# Fitting an antibody to ribosomal protein bL9

How can an antibody grip a helical surface where acidic and basic side chains alternate with small hydrophobic patches? Charged groups are comfortable in water, so covering them usually requires complementary partners. This is the problem posed by large ribosomal subunit protein bL9 (rplI) from Lachnospira eligens.

Target sequence: MDVILLEDVKTLGKKGQIVKINDGYARNYVLPKKLGIEATAKNLNDLKLARKREEKEAAEELAAAKELAAKIKECTVTVSMKTGEGGRTFGTVSTKEVAEEAKKQLGLDIDKKKMKLDVPIKALGNYIIQIKLHKDVTAELTVKVVEK

Starting antibody Fv: VH: EVQLVESGGGLVQPGRSLRLSCTASGFTFSDHYMDWVRQAPGKGLEWVAEIRDKARYYTTYYAESVKGRFTISRDDSKSIVYLQMNSLRTEDTALYYCARGYSTSWYRYFDYWGKGTTVTVSS VL: DIQMTQSPSSVSASVGDRVTITCRASQSISSYLNWYQQKPGKAPKLLIYAASSLQSGVPSRFSGSGSGTDFTLTISSLQPEDFASYFCQQSYDTPYTFGGGTKVEME

Predicted starting complex, target first:
Amino acid sequence: MDVILLEDVKTLGKKGQIVKINDGYARNYVLPKKLGIEATAKNLNDLKLARKREEKEAAEELAAAKELAAKIKECTVTVSMKTGEGGRTFGTVSTKEVAEEAKKQLGLDIDKKKMKLDVPIKALGNYIIQIKLHKDVTAELTVKVVEK
Amino acid sequence: EVQLVESGGGLVQPGRSLRLSCTASGFTFSDHYMDWVRQAPGKGLEWVAEIRDKARYYTTYYAESVKGRFTISRDDSKSIVYLQMNSLRTEDTALYYCARGYSTSWYRYFDYWGKGTTVTVSS
Amino acid sequence: DIQMTQSPSSVSASVGDRVTITCRASQSISSYLNWYQQKPGKAPKLLIYAASSLQSGVPSRFSGSGSGTDFTLTISSLQPEDFASYFCQQSYDTPYTFGGGTKVEME
Repeated sequence: MDVILLEDVKTLGKKGQIVKINDGYARNYVLPKKLGIEATAKNLNDLKLARKREEKEAAEELAAAKELAAKIKECTVTVSMKTGEGGRTFGTVSTKEVAEEAKKQLGLDIDKKKMKLDVPIKALGNYIIQIKLHKDVTAELTVKVVEK
Repeated sequence: EVQLVESGGGLVQPGRSLRLSCTASGFTFSDHYMDWVRQAPGKGLEWVAEIRDKARYYTTYYAESVKGRFTISRDDSKSIVYLQMNSLRTEDTALYYCARGYSTSWYRYFDYWGKGTTVTVSS
Repeated sequence: DIQMTQSPSSVSASVGDRVTITCRASQSISSYLNWYQQKPGKAPKLLIYAASSLQSGVPSRFSGSGSGTDFTLTISSLQPEDFASYFCQQSYDTPYTFGGGTKVEME
């Protein structure tokens, strides 16, 4: 019996694959456990349509992420640091602080866990923070660190 | 118990704005798509907008009749979905339902609906 | 956009009658069709998903059939609580679209 897998099955294959299995195994385990469905002409056409829809939606997600990255590239967020005698700075600017200021100043809801700093922000100046918006899209946010 | 409670409806003049809210409880909000569906008085159902979950990058979709004027958003920490409605027209007059979207590779449907909030756009 | 044409727009029926409502999609939507019931002053309620799958708690007198472009909702023996409006909805692709509805009313 040819079966379309509805989820990953370690001994059989990956979700969405068509596998040939013993009829008894299909009828007594795979189909009743909803691990797969019979590869009928109807179910194969449904699979084709579902994959078409998934491809379209993946393209839409990518396009939306690219649009957001283009918007972020033109943005600058300003963050303040305390300074002491001789202009010495205290501590570092965290991704949490950058995310908070980006929301306040720009209306951007950025997940701090998706932000990447190559070097800790310990001094005044301009920095670029990379933000992973999508598996294939990374945005660059300019952070201007100024004196309080 | 799954509950969806809409608020923010009212009477407004054409060209004005309203923001609808839908507060969700009784399920893992962050795992679901959320939708707005409207029904004009004495008319059928019209899908308005959908916002997907984090795994789908919070991607949004709109009916053509509202595209560019309405914005759907969500706050997963508060379990709230919003509909910002700008440049309202008389044809936007309807009861607005919040609906929970259930989606897998094979199934998509609205399995729970709120009671709705009424928007009346009149001069 | 996928257009959903639902017929009839209304039907007069008596308790015990068999009621059939049809829905046609402007293109193949496979089995991605849902049916909702709406009573006056109430929110819609999901009856059937994936063309023929009965939602939990829905009486077995409701059944759905069809795939591709042509779909049918059947109420095998109408009950007093079944006088309502019924809507089909394609869930294949955005914008999701509803049929125009069918009002089932007492004869």

Every structure and binding outcome here comes from computational prediction, with none measured. Numbering is sequential along each chain. Each variant is made from, and compared with, the template, meaning the best design so far.

## Variant 1

Problem: What follows from heavy-chain R56Y in CDR-H2 and light-chain Y92D in CDR-L3?

Solution: Predicted affinity falls sharply. In the template, heavy-chain R56 forms a salt bridge with target E61, while light-chain Y92 lies against target L49 and R53 and hydrogen-bonds to both. The variant cannot be placed reliably, and losing either the charge or the ring could be responsible.

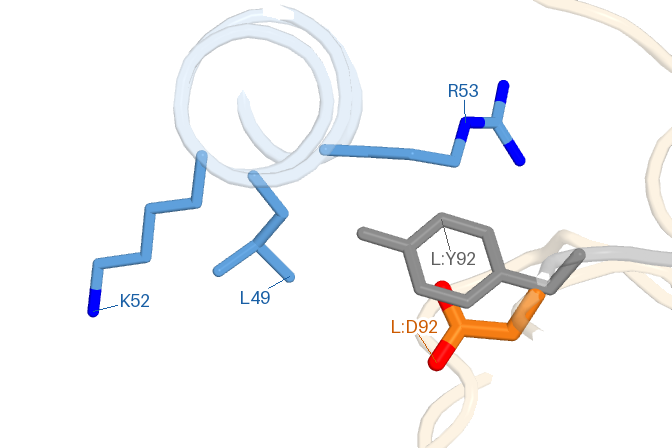
Light-chain Y92D beside target L49, K52 and R53, with the old side chain gray, the new one orange and target residues blue. In every panel, a dashed line is a polar contact in that particular model; the description keeps to bonds found in a majority of the models.

## Variant 2

Problem: How do heavy-chain Y57W in CDR-H2 and W106R in CDR-H3 fare together?

Solution: The variant ranks lower. In a shifted pose, heavy-chain W57 meets target A65, L68 and L133, whereas tyrosine met E61 and H134. Heavy-chain R106 makes only glancing contacts in place of tryptophan's packing against target L6, I37, D46 and L47. Heavy-chain K54 also loses its salt bridge to target D111. Neither replacement can be blamed alone.

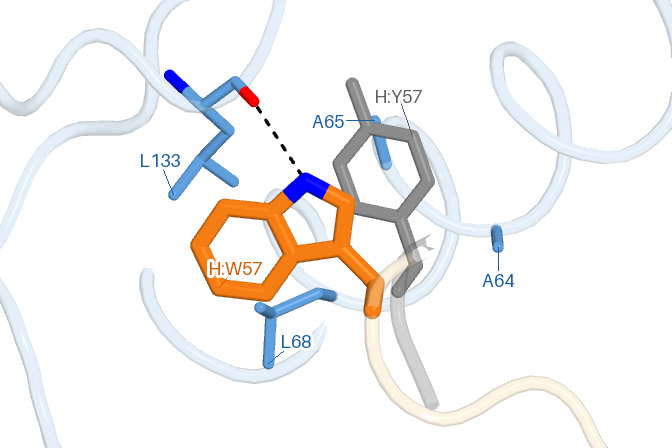
Heavy-chain Y57W near target A64, A65, L68 and L133, with the old binder laid onto the new pose.

## Variant 3

Problem: What if heavy-chain W106R comes with heavy-chain D53N in CDR-H2 and light-chain S31W in CDR-L1?

Solution: The modelled interface improves, and this becomes the template. Light-chain W31 exchanges serine's hydrogen bond to target K42 for packing against D46, L47 and A50. Neither heavy-chain replacement makes a lasting contact. The pose shifts, and heavy-chain K54 switches its salt bridge from target D111 to D109. The new tryptophan may help by covering part of the patch that heavy-chain W106 vacates, though its effect is not isolated.

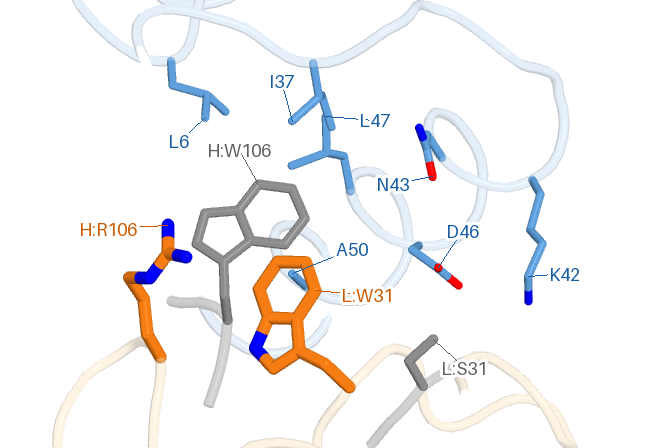
Heavy-chain W106R and light-chain S31W with target L6, I37, K42, D46, L47 and A50.

## Variant 4

Problem: What is the effect of heavy-chain Y57H with light-chain S28W and S30H in CDR-L1?

Solution: This is expected to be a much weaker binder. Heavy-chain Y57 rests against target E61, A64, A65 and L133 in the template. Light-chain S30 hydrogen-bonds to the target D46 backbone, and light-chain S28 skims the same helix. Bulkier CDR-L1 residues may crowd that helix, but no trustworthy pose is available to show it.

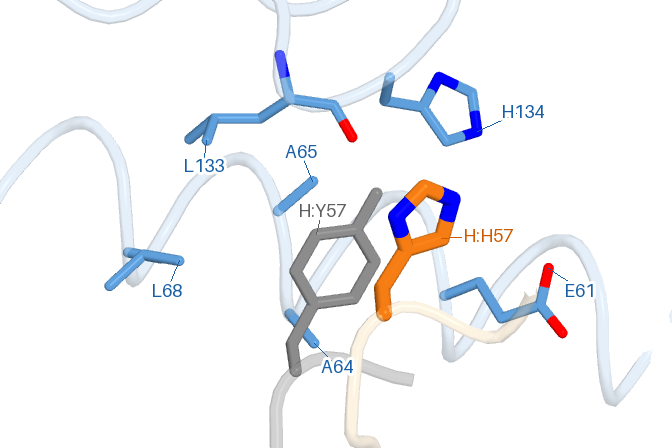
Heavy-chain Y57H near target E61, A64, A65 and L133.

## Variant 5

Problem: How does CDR-L3 respond to light-chain Y92E and D93L?

Solution: The design ranks far lower, with no dependable pose. Glutamate removes the ring lying along target L49 and R53, and leucine cannot reproduce aspartate's salt bridge to target K56. Both variants with an acid at light-chain 92 fare badly, suggesting that charge is a poor substitute for packing, even beside an arginine.

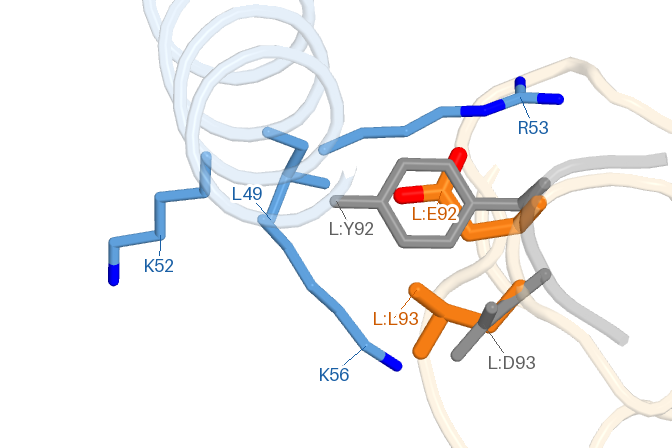
Light-chain Y92E and D93L with target L49, K52, R53 and K56.

## Variant 6

Problem: Where do heavy-chain A55D and R56K in CDR-H2, heavy-chain Y102S in CDR-H3 and light-chain S91D in CDR-L3 lead?

Solution: Predicted affinity rises, and all four enter the template. Their own contacts hardly change: heavy-chain K56 still pairs with target E61, heavy-chain D55 grazes it, heavy-chain S102 has no steady partner, and the light-chain D91 backbone still bonds to target R53. However, the backbones of heavy-chain S105 and R106 gain hydrogen bonds to target R53, and S105 settles against target E57. The benefit may therefore be indirect, through the seating of CDR-H3.

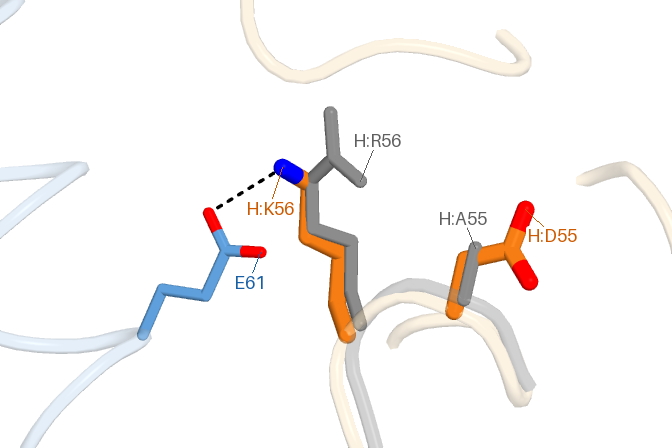
Heavy-chain R56K and A55D beside target E61.

## Variant 7

Problem: What happens with heavy-chain D55A, K56N and S105Y?

Solution: The modelled interface deteriorates. Neutral heavy-chain N56 loses the salt bridge to target E61, which heavy-chain 55 still only brushes. Heavy-chain Y105 adds packing against target E54, and two salt bridges appear elsewhere. The lost charge pair plausibly outweighs these gains, although the replacements are not separated.

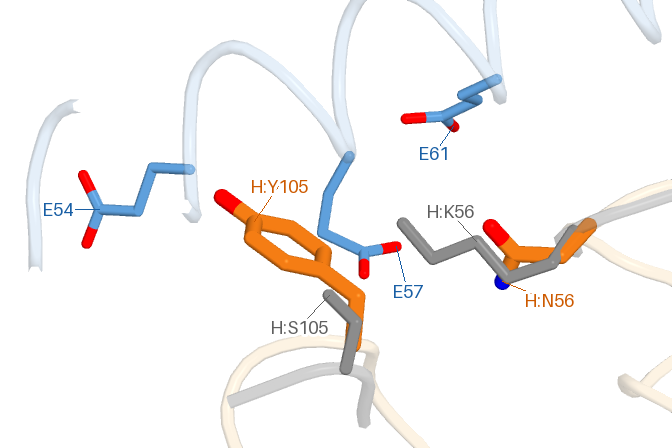
Heavy-chain S105Y and K56N with target E54, E57 and E61.

## Variant 8

Problem: How do heavy-chain Y57W and R106K perform with light-chain A50Y in CDR-L2?

Solution: The ranking is about level, so the template stays. Heavy-chain W57 keeps contact with target L68 and L133 but gives up E61, A64 and A65. Heavy-chain K106 retains the bond to target R53, which uses the binder's backbone and so needs no arginine. Light-chain Y50, like alanine, finds no stable partner.

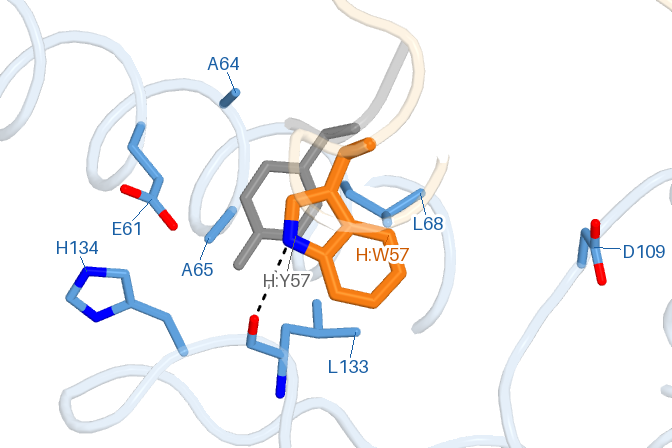
Heavy-chain Y57W among target E61, A64, A65, L68 and L133.

## Variant 9

Problem: What if heavy-chain Y57W instead accompanies light-chain S53D in CDR-L2 and D93E?

Solution: Predicted affinity falls. Heavy-chain W57 again contacts target L68 and L133. Light-chain 53, previously unengaged, gains a salt bridge to target K34, while the longer light-chain E93 loses the one to target K56. This exchange does not clearly explain the decline.

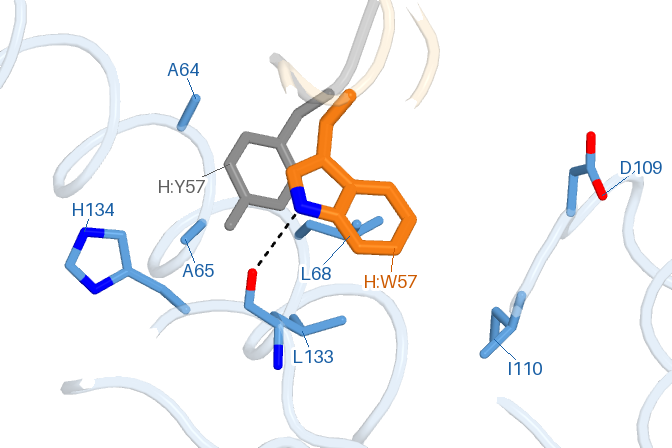
Heavy-chain Y57W near target A64, A65, L68, I110 and L133.

## Variant 10

Problem: What comes of heavy-chain R106K with light-chain D93E and Y96W in CDR-L3?

Solution: Predicted affinity is essentially unchanged, and nothing carries forward. Heavy-chain K106 preserves its backbone bond to target R53, and this time light-chain E93 maintains the salt bridge to target K56. Neither ring at light-chain 96 steadily engages the target. Similar chemistry appears to be tolerated here.

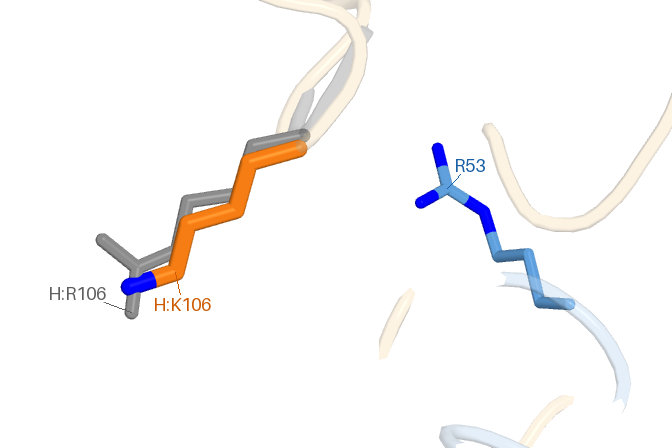
Heavy-chain R106K beside target R53.

## Variant 11

Problem: How does heavy-chain Y57W fare with light-chain S53E, D93E and T94K?

Solution: The variant ranks slightly higher and becomes the template. In CDR-L3, light-chain K94 bridges to target E57 and E60, acids about one helical turn apart, where threonine had no steady contact. Heavy-chain W57 reaches a hydrophobic cluster of target L68, I110, I131 and L133. Light-chain E53 and E93 only skim target K34 and K56, respectively, and heavy-chain Y61 loses its hydrogen bond to target E60. Comparison with variant 9 suggests that the lysine helps, but the acid at light-chain 53 differs too.

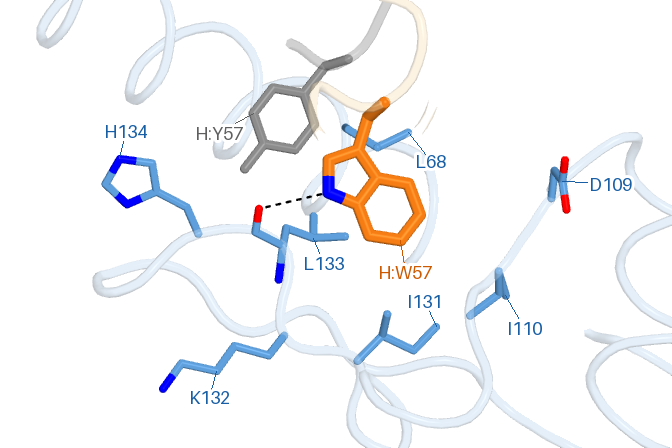
Heavy-chain Y57W with target L68, I110, I131 and L133.

## Variant 12

Problem: What does heavy-chain R52K in CDR-H2 do alone?

Solution: The modelled interface holds about steady, and the template is kept. Lysine forms a salt bridge to target E57 just as arginine does, suggesting that either positive group can serve.

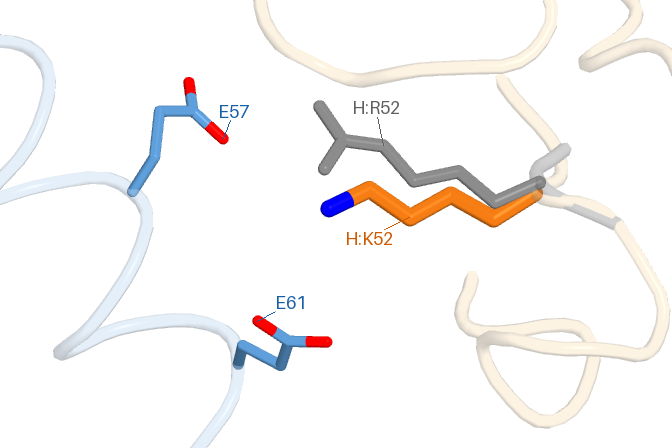
Heavy-chain R52K near target E57 and E61.

## Variant 13

Problem: What does light-chain Y92P do alone?

Solution: Predicted affinity falls steeply. Tyrosine's packing and hydrogen bonds with target L49 and R53 dwindle to a faint contact with R53. The pose shifts, breaking the salt bridges from heavy-chain K54 and K56 to target D109 and E61. This isolates light-chain 92 as important. Loss of the aromatic side chain would also account for variants 1 and 5, although proline may additionally distort the loop.

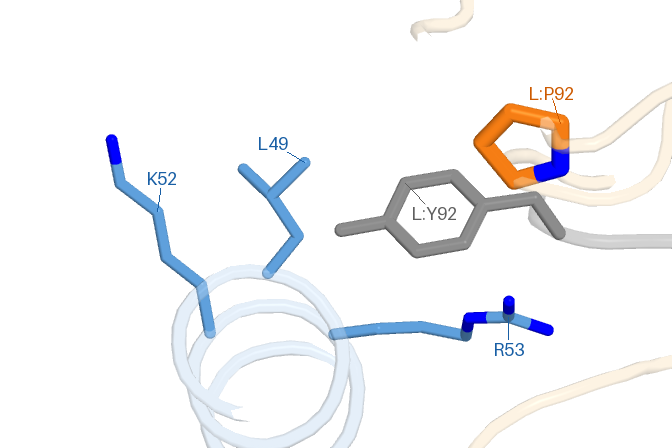
Light-chain Y92P beside target L49, K52 and R53.

## Variant 14

Problem: What results from combining heavy-chain R106K with light-chain A50Y and Y96W?

Solution: The design ranks about the same, leaving the template in place. Heavy-chain K106 keeps its backbone bond to target R53. At the two previously unengaged light-chain positions, Y50 remains so and W96 merely grazes target R53 and E57, so the added bulk seems to contribute little.

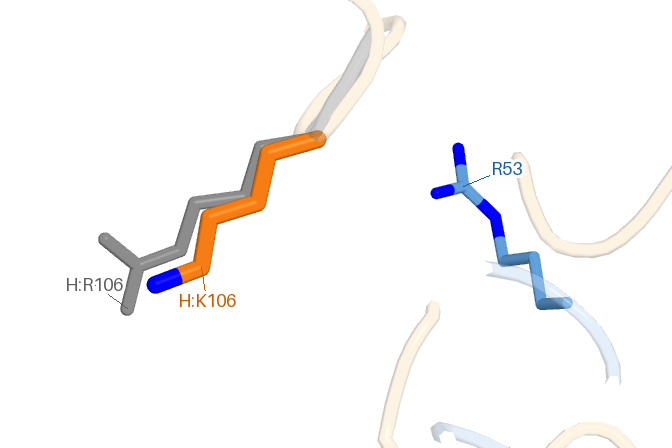
Heavy-chain R106K next to target R53.

## What this target wants from a binder

Variant 11 is the best design overall and is expected to be a much stronger binder than the start. It carries heavy-chain D53N, A55D, R56K, Y57W, Y102S and W106R, with light-chain S31W, S53E, S91D, D93E and T94K.

Final sequence: VH: EVQLVESGGGLVQPGRSLRLSCTASGFTFSDHYMDWVRQAPGKGLEWVAEIRNKDKWYTTYYAESVKGRFTISRDDSKSIVYLQMNSLRTEDTALYYCARGSSTSRYRYFDYWGKGTTVTVSS VL: DIQMTQSPSSVSASVGDRVTITCRASQSISWYLNWYQQKPGKAPKLLIYAASELQSGVPSRFSGSGSGTDFTLTISSLQPEDFASYFCQQDYEKPYTFGGGTKVEME

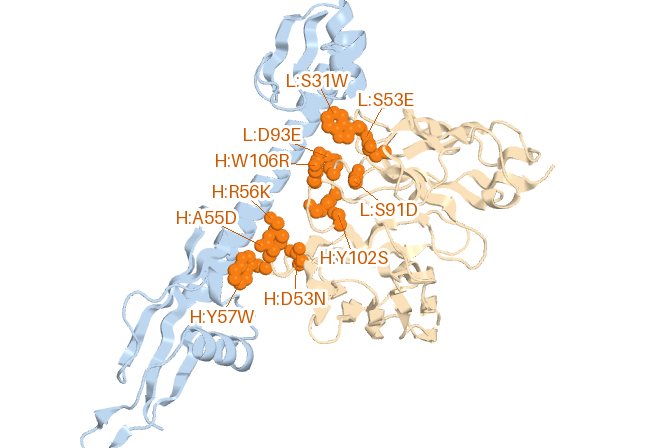
The final complex, with the target pale blue, the binder pale orange and side chains that differ from the start as orange spheres.

The predictions favor aromatic anchors, most clearly tyrosine at light-chain 92 against target L49 and R53. Less direct evidence supports tryptophan at light-chain 31 over target L47 and A50, and tyrosine or tryptophan at heavy-chain 57 against target L68 and L133.

Around these anchors, the models favor positive side chains facing target acids: heavy-chain 52, 54 and 56 opposite E57, D109 and E61, respectively, and light-chain 94 opposite E57 and E60. Target R53 is held by backbone hydrogen bonds from both CDR3 loops.

The predictions argue against proline or acids at light-chain 92. More tentatively, because other replacements came with them, they disfavor neutral residues at heavy-chain 56, histidine at heavy-chain 57 and bulky residues at light-chain 28 and 30.